# Shaping a minibinder against a DUF4433 protein

The target is a DUF4433 domain-containing protein from Hyphomicrobiales, possibly one domain of a longer chain.

Target sequence: MQLFHFSDLGNIAVFTPRPVKVATPQPEGREWLSGPLVWAIDDWHAPMYLFPRACPRVFAWPTEATTPPDRQAFNAITSCRMVAHIEKRWFDRLSRAKLFRYTLPADGFEQVGDTDGLWVSREAVTPTDVDRITDIPRALEKAGVELRILPSLQTLQPLWSTSLHVSAIRMHNSGH

Its site spans strands, helices and loops, and the binder is a three-helix protein of 64 residues.

Starting binder: NFLELMFELFLILFKEEKDGKKVFEKLLEFVEEAKKKGFPEETIEEAQFLVKRFKDEFYFENFN

Structure prediction before any mutation:
Amino acid sequence: MQLFHFSDLGNIAVFTPRPVKVATPQPEGREWLSGPLVWAIDDWHAPMYLFPRACPRVFAWPTEATTPPDRQAFNAITSCRMVAHIEKRWFDRLSRAKLFRYTLPADGFEQVGDTDGLWVSREAVTPTDVDRITDIPRALEKAGVELRILPSLQTLQPLWSTSLHVSAIRMHNSGH
Amino acid sequence: NFLELMFELFLILFKEEKDGKKVFEKLLEFVEEAKKKGFPEETIEEAQFLVKRFKDEFYFENFN
């Protein structure tokens, strides 16, 4: 299993655990999830972070829990495995951005959720490889992600009423 | 509808509040008030599932 971490910096020698930004309730026996962590994502879910750091985005994809009607509706609008939505004002920034994808050894990582592709380490991690990404829209296309450009992400509220997986990232930077 | 109001509340709190515990406390209070008002059990179960769904959004946000 390969794990990845995306950064705008290409010269990171070691990823050291960092405090979480937003405190969340943790299950009993997993209180350490509130402490300093190194974050990684698996390959299948990695497109969620294939963006400029501050870029607000909403992802949707069907899962095993998605109802047949919702799966059919998703397949009617795209042939891709995922749909990503950004606001129009971010497209030029996305197109011009460059990112560095660090490959991390999976040893010592623990999964945060069941199906999210998110992994954490309490220990410092040395990357084994780094790849530069300079054409993000094309990289998303190659990863099977349809990128949609909207005037506002606010119109996506109905997605959360579906049985699709939906994740929203950096939404505090979205337009009103 | 109640679930739309929960979603609106979540988005407002998610944008304004940096303490996820406070976000979840307010969402749970909202669900408890609906339970007291006699909303259908199915609606309450859906609301509780939605709160769990919103919990994962903070993990996606904390990825740093």

All structures here, and all judgements of whether binding rises, falls or holds steady, are computed rather than measured.

The strands at the site include target Trp39 and His165 to Ile169, with helical Trp160 on one flank and the loop from Val20 to Gln26 on another. Changes are always to the binder, and each mutant is compared with the baseline, the best design so far.

## Helix 3 and its neighbours

Problem. F24L and E57S alter binder Phe24, which lies against target Thr24 and Pro25, and Glu57, which touches target Ser167 and hydrogen-bonds to the Ala168 backbone. How should this mutant rank against the starting design?

Solution. It ranks higher in predicted binding and becomes the baseline. Leu24 keeps the proline contact, while Ser57 only grazes the target strand. A small polar residue may fit there more easily than glutamate, but the two changes are not tested apart.

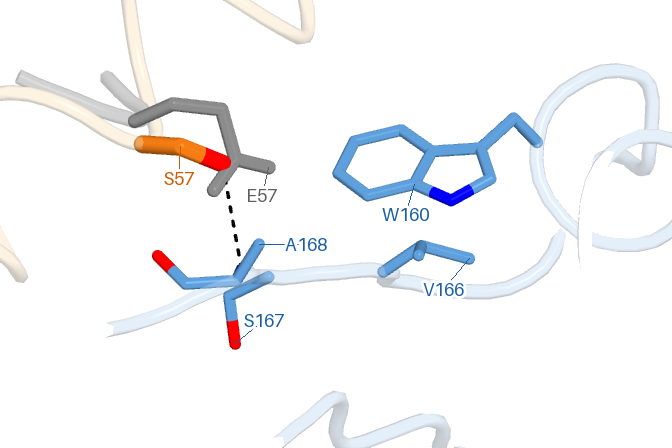
E57S near target Trp160, Ser167 and Ala168, with the old side chain gray, the new one orange and target residues blue. Throughout, dashed lines are the polar contacts of just the one model drawn; some don't hold up in repeat predictions, and the text doesn't count them.

Problem. L11M replaces a helix 1 leucine resting on target Met171. A colleague expects poorer binding. Is that so?

Solution. No, predicted binding is comparable, and Leu11 stays. Methionine merely brushes target Gln154 and Met171, so this contact seems to tolerate some loosening.

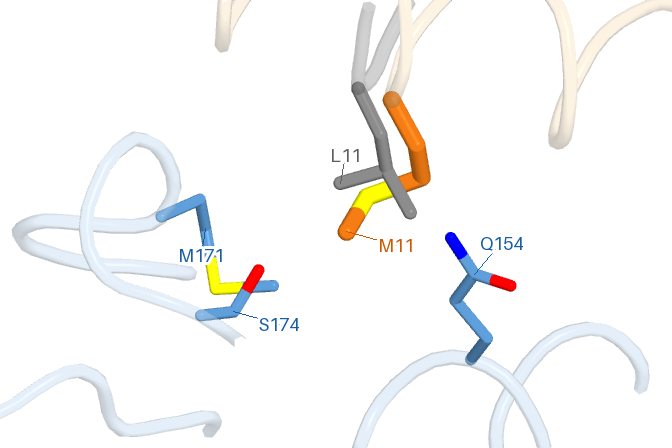
L11M with target Gln154, Met171 and Ser174.

Problem. F49N replaces a helix 3 phenylalanine that skims target Trp160 and Thr162. Is binding better or worse?

Solution. It is predicted to be better, and Asn49 is kept. The asparagine makes no lasting target contact, though binder Lys15 and Phe63 gain hydrogen bonds to target His176 and Arg170 respectively. The benefit is probably indirect.

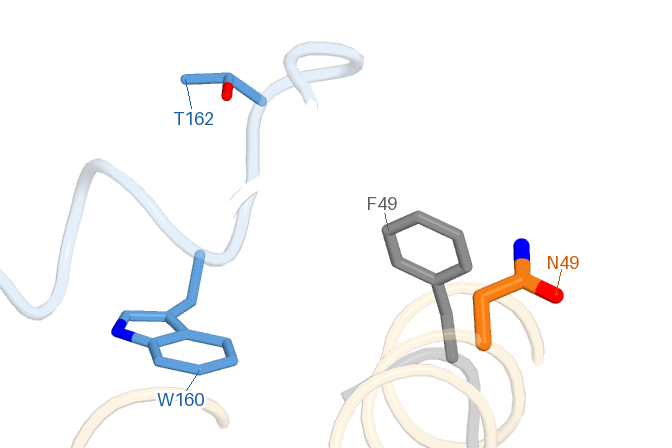
F49N with target Trp160 and Thr162.

Problem. D56R and F63M change Asp56, which has no stable partner, and Phe63, nestled among target His5, Trp39, Ala40, Ile41, Tyr49 and Leu118. Would they compromise the binder's hold?

Solution. Unlikely: the modelled hold tightens, and both carry forward. Arg56 forms a salt bridge with target Asp116, and Met63 retains most of the pocket contacts. Binder Ser57 also now hydrogen-bonds to the target Ala168 backbone. Better charge matching, a more pliable pocket residue or both could be responsible.

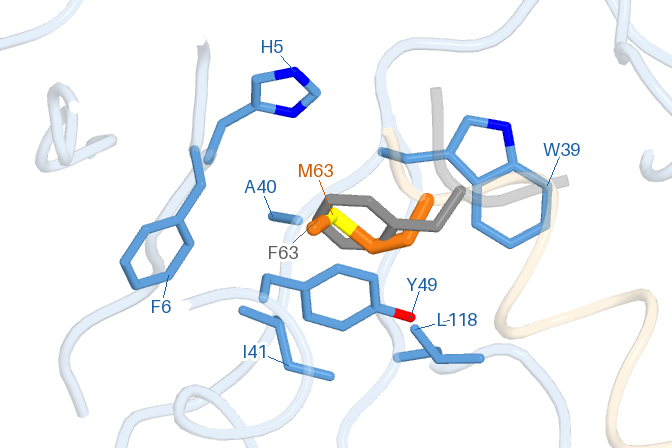
F63M among target His5, Trp39, Ile41, Tyr49 and Leu118.

Problem. Binder Arg53 hydrogen-bonds to the backbone of target Trp160, Thr162 and Leu164, and Lys55 touches target Pro25. How would R53K with K55E change the interaction?

Solution. The pair is predicted to strengthen it and joins the baseline. Lys53 keeps the bonds to Trp160 and Thr162, while Glu55 hardly reaches the proline. Lysine appears sufficient for these backbone oxygens, although the new contacts at these positions do not explain the gain.

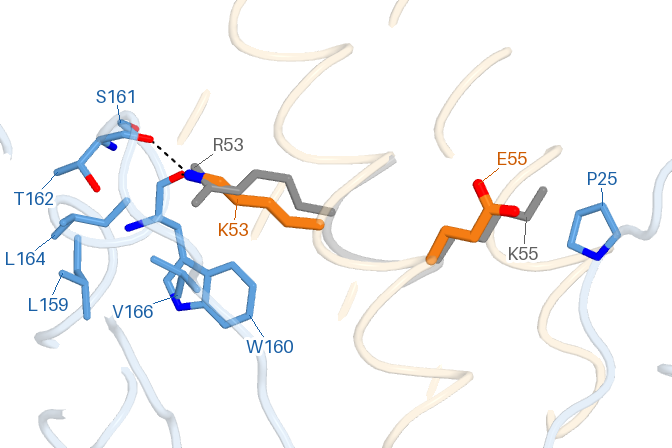
R53K and K55E with target Pro25, Trp160, Thr162 and Leu164.

## The end of helix 3 and the loop before helix 2

Problem. Binder Lys21 shares a backbone hydrogen bond with target Ala23 and touches Pro25. Phe60 sits among target Met48, Asp116, Leu118, His165, Ser167 and Ile169. Is the mutant with K21M and F60E weaker or stronger?

Solution. It is predicted to be far weaker. Met21 preserves the backbone bond. Glu60 hydrogen-bonds to target His165 and Ser167 but leaves Leu118, and the Arg56 salt bridge to target Asp116 disappears. A negative charge in a largely nonpolar pocket beside an aspartate is the likelier culprit.

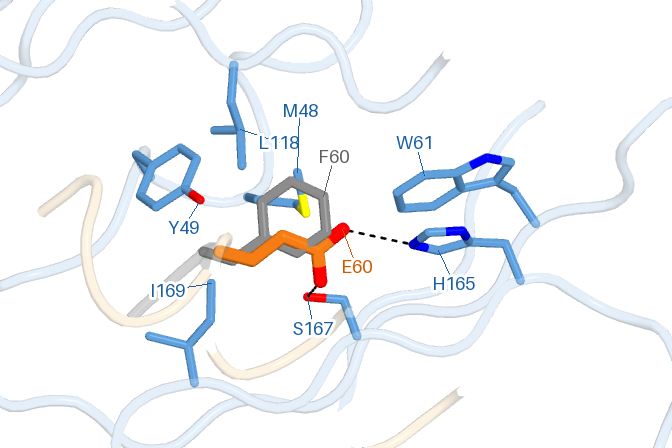
F60E among target Met48, Leu118, His165, Ser167 and Ile169.

Problem. K18L and D19G alter two binder loop residues that only graze the target around Ala23. Where should this mutant rank?

Solution. Its computed rank is below the baseline. Neither new residue holds a target contact, and binder Phe58 and Glu61 lose some packing. The loop may help position the helices, and glycine could loosen it.

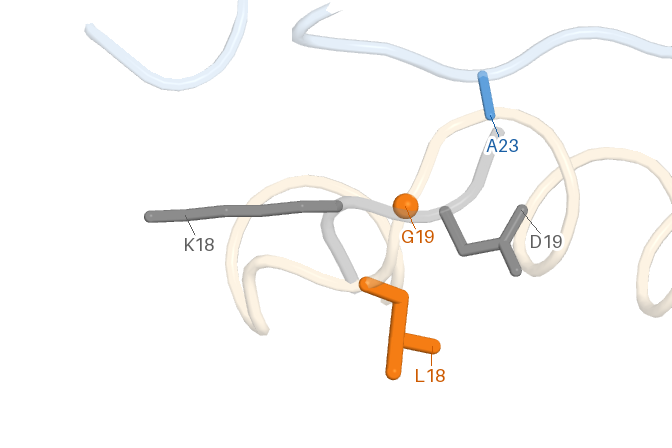
K18L and D19G near target Ala23.

Problem. G20Q and K21N replace the first residues of helix 2, both hydrogen-bonded backbone to backbone with target Ala23. Is a colleague justified in expecting poorer binding?

Solution. Yes, according to the prediction. Asn21 reaches target Gln26 and Arg30, and Gln20 brushes Arg30, but both bonds to Ala23 vanish. Glycine may permit a close backbone approach that glutamine cannot, though asparagine could share the blame.

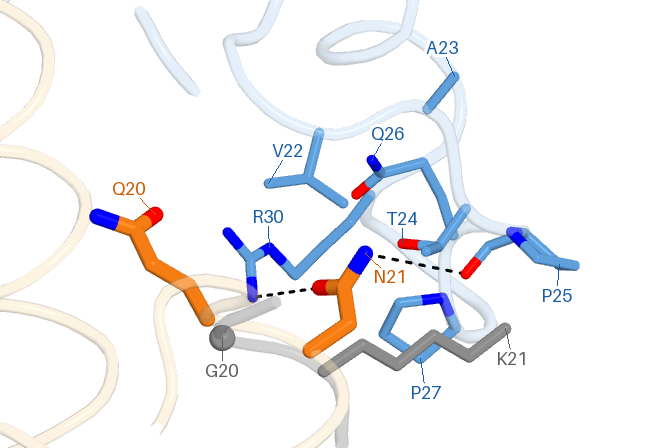
G20Q and K21N with target Ala23, Pro25, Gln26 and Arg30.

Problem. Glu4 in helix 1 touches target Gln157, and Leu50 in helix 3 leans on target Trp160. Do E4L and L50R leave binding better or worse?

Solution. Predicted binding is worse. Both contacts survive, and Arg50 adds a hydrogen bond to target Ser161, but binder Arg56, Phe58 and Asn62 lose contacts. The binder may shift slightly, trading one region's fit for another's.

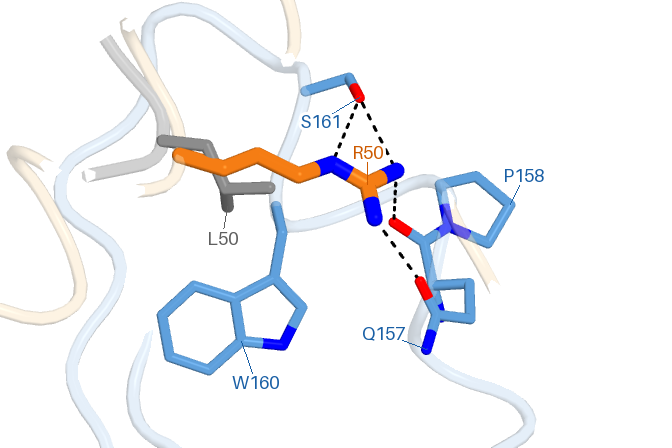
L50R with target Gln157, Trp160 and Ser161.

Problem. F60Y adds a hydroxyl to the ring lying among target Met48, Leu118 and His165. Would it compromise the hold?

Solution. Unlikely: the predicted hold is about the same, and Phe60 stays. Tyrosine keeps most of the packing and hydrogen-bonds to the target Asp116 backbone. Set beside the Glu60 mutant, this suggests that the ring matters more than added hydrogen bonds.

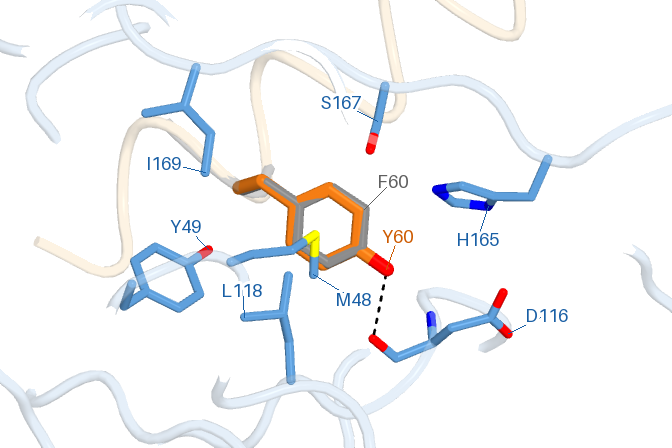
F60Y with target Met48, Asp116, Leu118 and His165.

Problem. Binder Tyr59 touches target Thr24, Trp39 and Val112 and hydrogen-bonds to Pro25 and Gln26. Glu61 holds target Arg170 through a salt bridge and hydrogen bonds. How would Y59V with E61R change the interaction?

Solution. They are predicted to weaken it greatly. Val59 only skims target Leu118, and Arg61 scarcely meets Arg170. Valine is probably too short to replace the ring, and arginine faces a like charge, so either change could be costly.

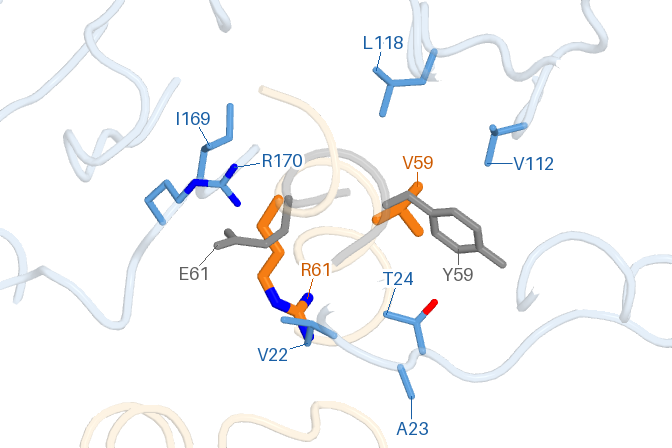
Y59V and E61R with target Thr24, Val112, Leu118 and Arg170.

## Helix 1 and the polar contacts of helix 3

Problem. In helix 1, Leu3 grazes target Gln157 and Ser161, Glu8 has no steady partner, and Phe14 touches target Val22 and His172. Weaker or stronger: the mutant with L3F, E8N and F14S?

Solution. It is predicted to be stronger, and all three enter the baseline. Phe3 settles against target Gln157, Trp160 and Ser161, whereas Asn8 and Ser14 make only glancing contact. The larger ring plausibly covers this target helix better, though its contribution is not isolated.

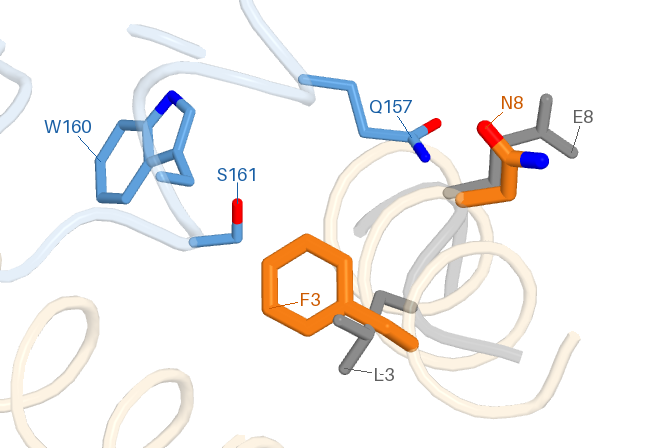
L3F and E8N with target Gln157, Trp160 and Ser161.

Problem. Binder Asp19 brushes target Ala23, and Ser57 hydrogen-bonds to the Ala168 backbone. Terminal Asn64 touches target Tyr49 and bonds through its backbone to target Arg53 and Arg170. How should D19E, S57A and N64E rank together?

Solution. They fall far below the baseline in predicted binding. Glu19 remains peripheral, and Ala57 lacks the hydroxyl for its bond. Glu64 gains a salt bridge with target Arg18 but leaves Tyr49 and Arg170, and binder Arg56 loses target His165. These losses seem to outweigh the new charge pair.

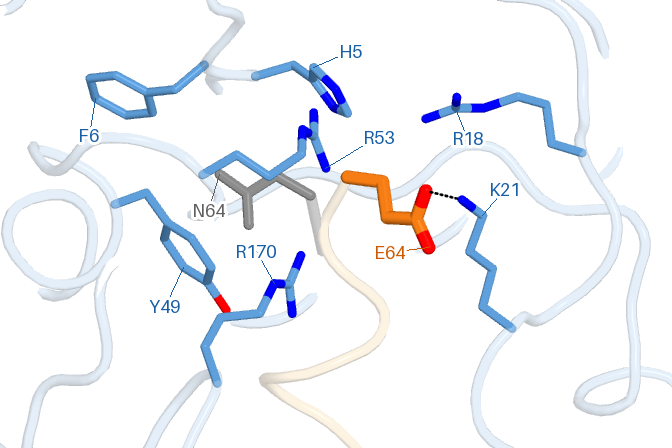
N64E with target His5, Arg18, Tyr49, Arg53 and Arg170.

Problem. E4L and F7M change Glu4, against target Gln157, and Phe7, against Gln157 and Trp160. Does the mutant bind more poorly, as a colleague suspects?

Solution. Yes, modelled binding is poorer. Both new residues keep the same partners, and binder Phe3 loses Gln157, which explains little. Methionine may cover the tryptophan less well, but E4L is now common to two mutants predicted to be weaker.

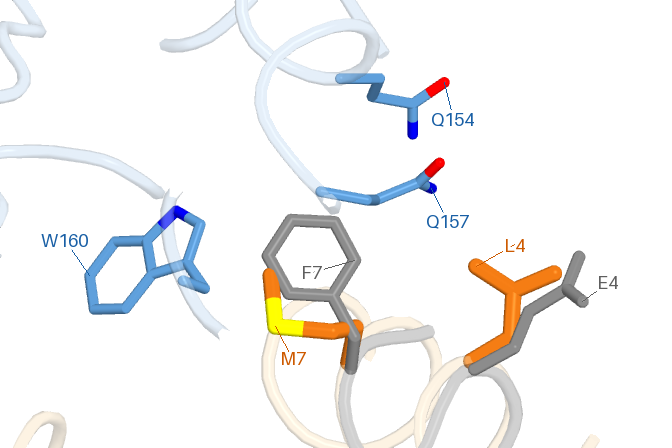
E4L and F7M with target Gln154, Gln157 and Trp160.

Problem. Binder Lys53 bonds to the backbone of target Trp160 and Thr162, while Arg56 now touches and hydrogen-bonds to target His165. Is binding better or worse with K53R and R56E?

Solution. It is expected to be worse. Arg53 regains the bond to target Leu164, but Glu56 finds no partner. Losing His165 and placing an acid near target Asp116 may be the cost, though the return to arginine could also contribute.

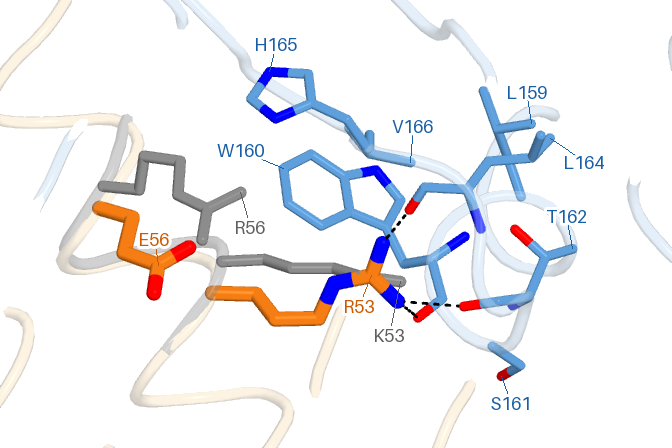
K53R and R56E with target Trp160, Thr162, Leu164 and His165.

## The flanks of the site

Problem. Binder Lys21 meets target Ala23 and Pro25, Glu46 skims target Ser161, and Arg56 holds target His165. Would K21E, E46D and R56Y compromise the hold?

Solution. Yes, the computed hold loosens. Glu21 keeps the backbone bond, Asp46 loses touch with the target, and Tyr56 swaps His165 for target Asp114 and Thr115. This again suggests that arginine suits position 56, without excluding the other changes.

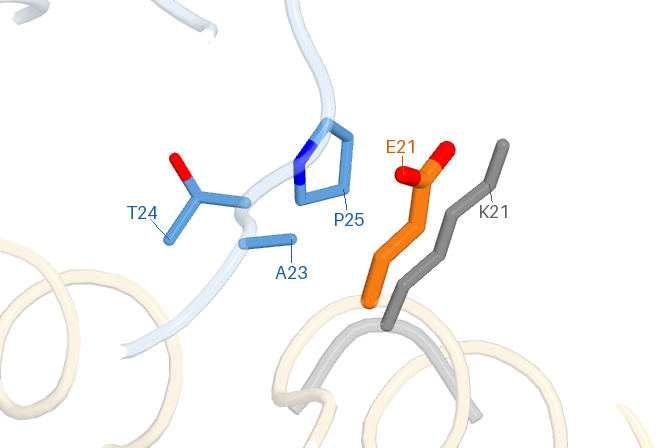
K21E with target Ala23, Thr24 and Pro25.

Problem. Lys15 in helix 1 touches target His172 and His176 and bonds to the Ser174 backbone. Binder Asn64 meets target Tyr49, Arg53 and Arg170. How would K15R with N64A change the interaction?

Solution. The prediction is that they weaken it. Arg15 adds hydrogen bonds along target Ser174 to His176, but Ala64 loses Arg170, and binder Phe3 lifts off the target. Arginine may tilt helix 1, or the terminus may need its asparagine.

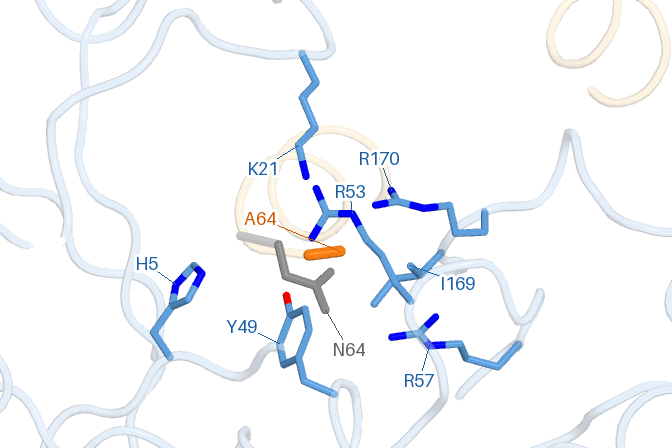
N64A with target Lys21, Tyr49, Arg53 and Arg170.

Problem. Binder Leu50 rests on target Trp160, Lys53 bonds to the Trp160 and Thr162 backbone, and Ser57 to that of Ala168. Do L50R, K53E and S57V make it weaker or stronger?

Solution. The mutant is predicted to be much weaker. Arg50 bonds to the Trp160 backbone, but Glu53 disengages and Val57 only grazes Ala168. Neither glutamate nor valine has a side-chain donor for the backbone oxygens, which probably accounts for much of the drop.

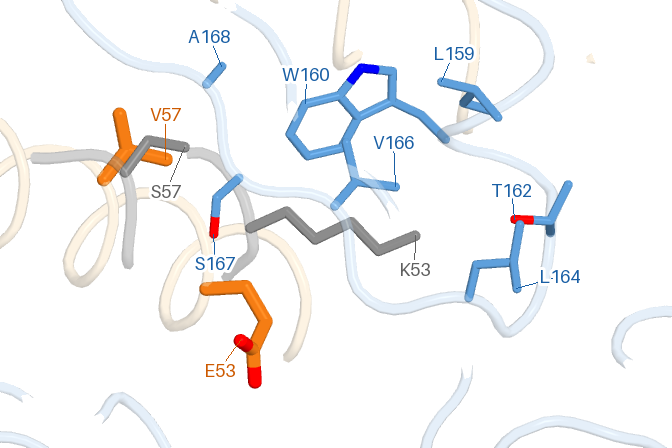
K53E and S57V with target Trp160, Thr162, Val166 and Ala168.

Problem. F7Y and F58W enlarge Phe7, beside target Gln157 and Trp160, and Phe58, against target Val22 and Thr24. How should the mutant rank?

Solution. Its predicted binding is far below the baseline. Tyr7 adds a hydrogen bond to the target Leu153 backbone, but Trp58 loses Thr24, and binder Phe3 leaves Trp160 and Ser161. The bigger side chains may crowd surfaces that phenylalanine already fits.

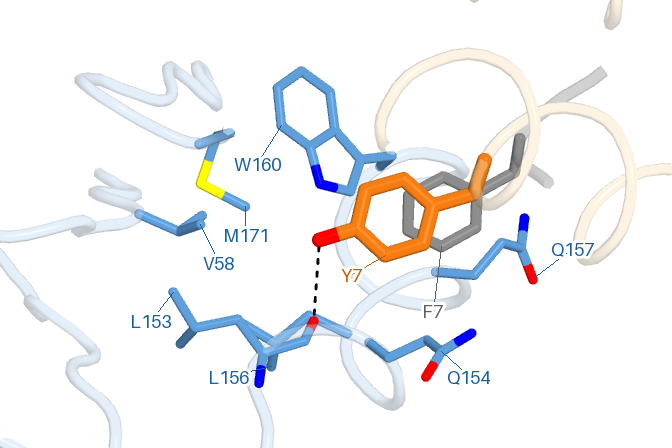
F7Y with target Leu153, Gln154, Gln157 and Trp160.

## The whole interface

The best design carries L3F, E8N, F14S, F24L, F49N, R53K, K55E, D56R, E57S and F63M. It is predicted to bind far better than the start, with a confidently modelled interface.

Final binder: NFFELMFNLFLILSKEEKDGKKVLEKLLEFVEEAKKKGFPEETIEEAQNLVKKFERSFYFENMN

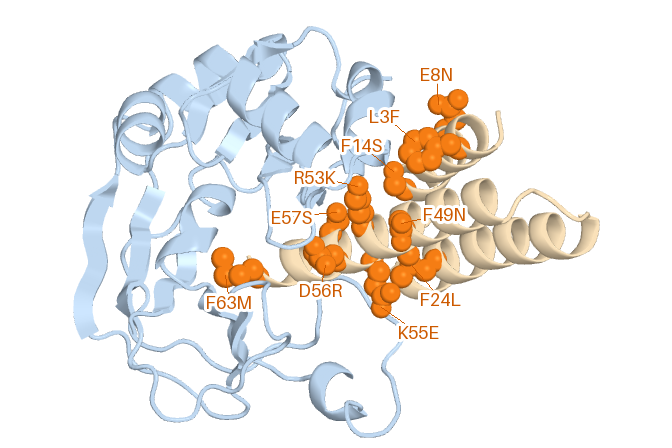
The final complex, with the target pale blue, the binder pale orange and side chains that differ from the start as orange spheres.

The predictions favor an interface carried by the end of helix 3, although most positions are tested only in combination. They favor binder Phe58 and Tyr59 against the target loop around Thr24, phenylalanine or tyrosine at 60, an acid at 61 facing target Arg170, and methionine at 63 in the pocket by target Trp39. Binder Asn62, never varied, grips the loop backbone, and Asn64 finishes the chain.

Further along the site, they favor hydrogen-bond donors: binder Lys53 and Ser57 for the target backbone, and Arg56 for target His165. Binder Phe3, Phe7 and Leu50 cover target Trp160, while the backbone at the Gly20–Lys21 turn meets target Ala23.

They disfavor mutants with acids at 53, 56 or 60, a small residue at 59 alongside a positive charge at 61, no hydroxyl at 57, enlarged rings at 7 and 58, or a remodelled turn before helix 2. An added hydrogen bond or salt bridge is seldom favored when established contacts are lost with it.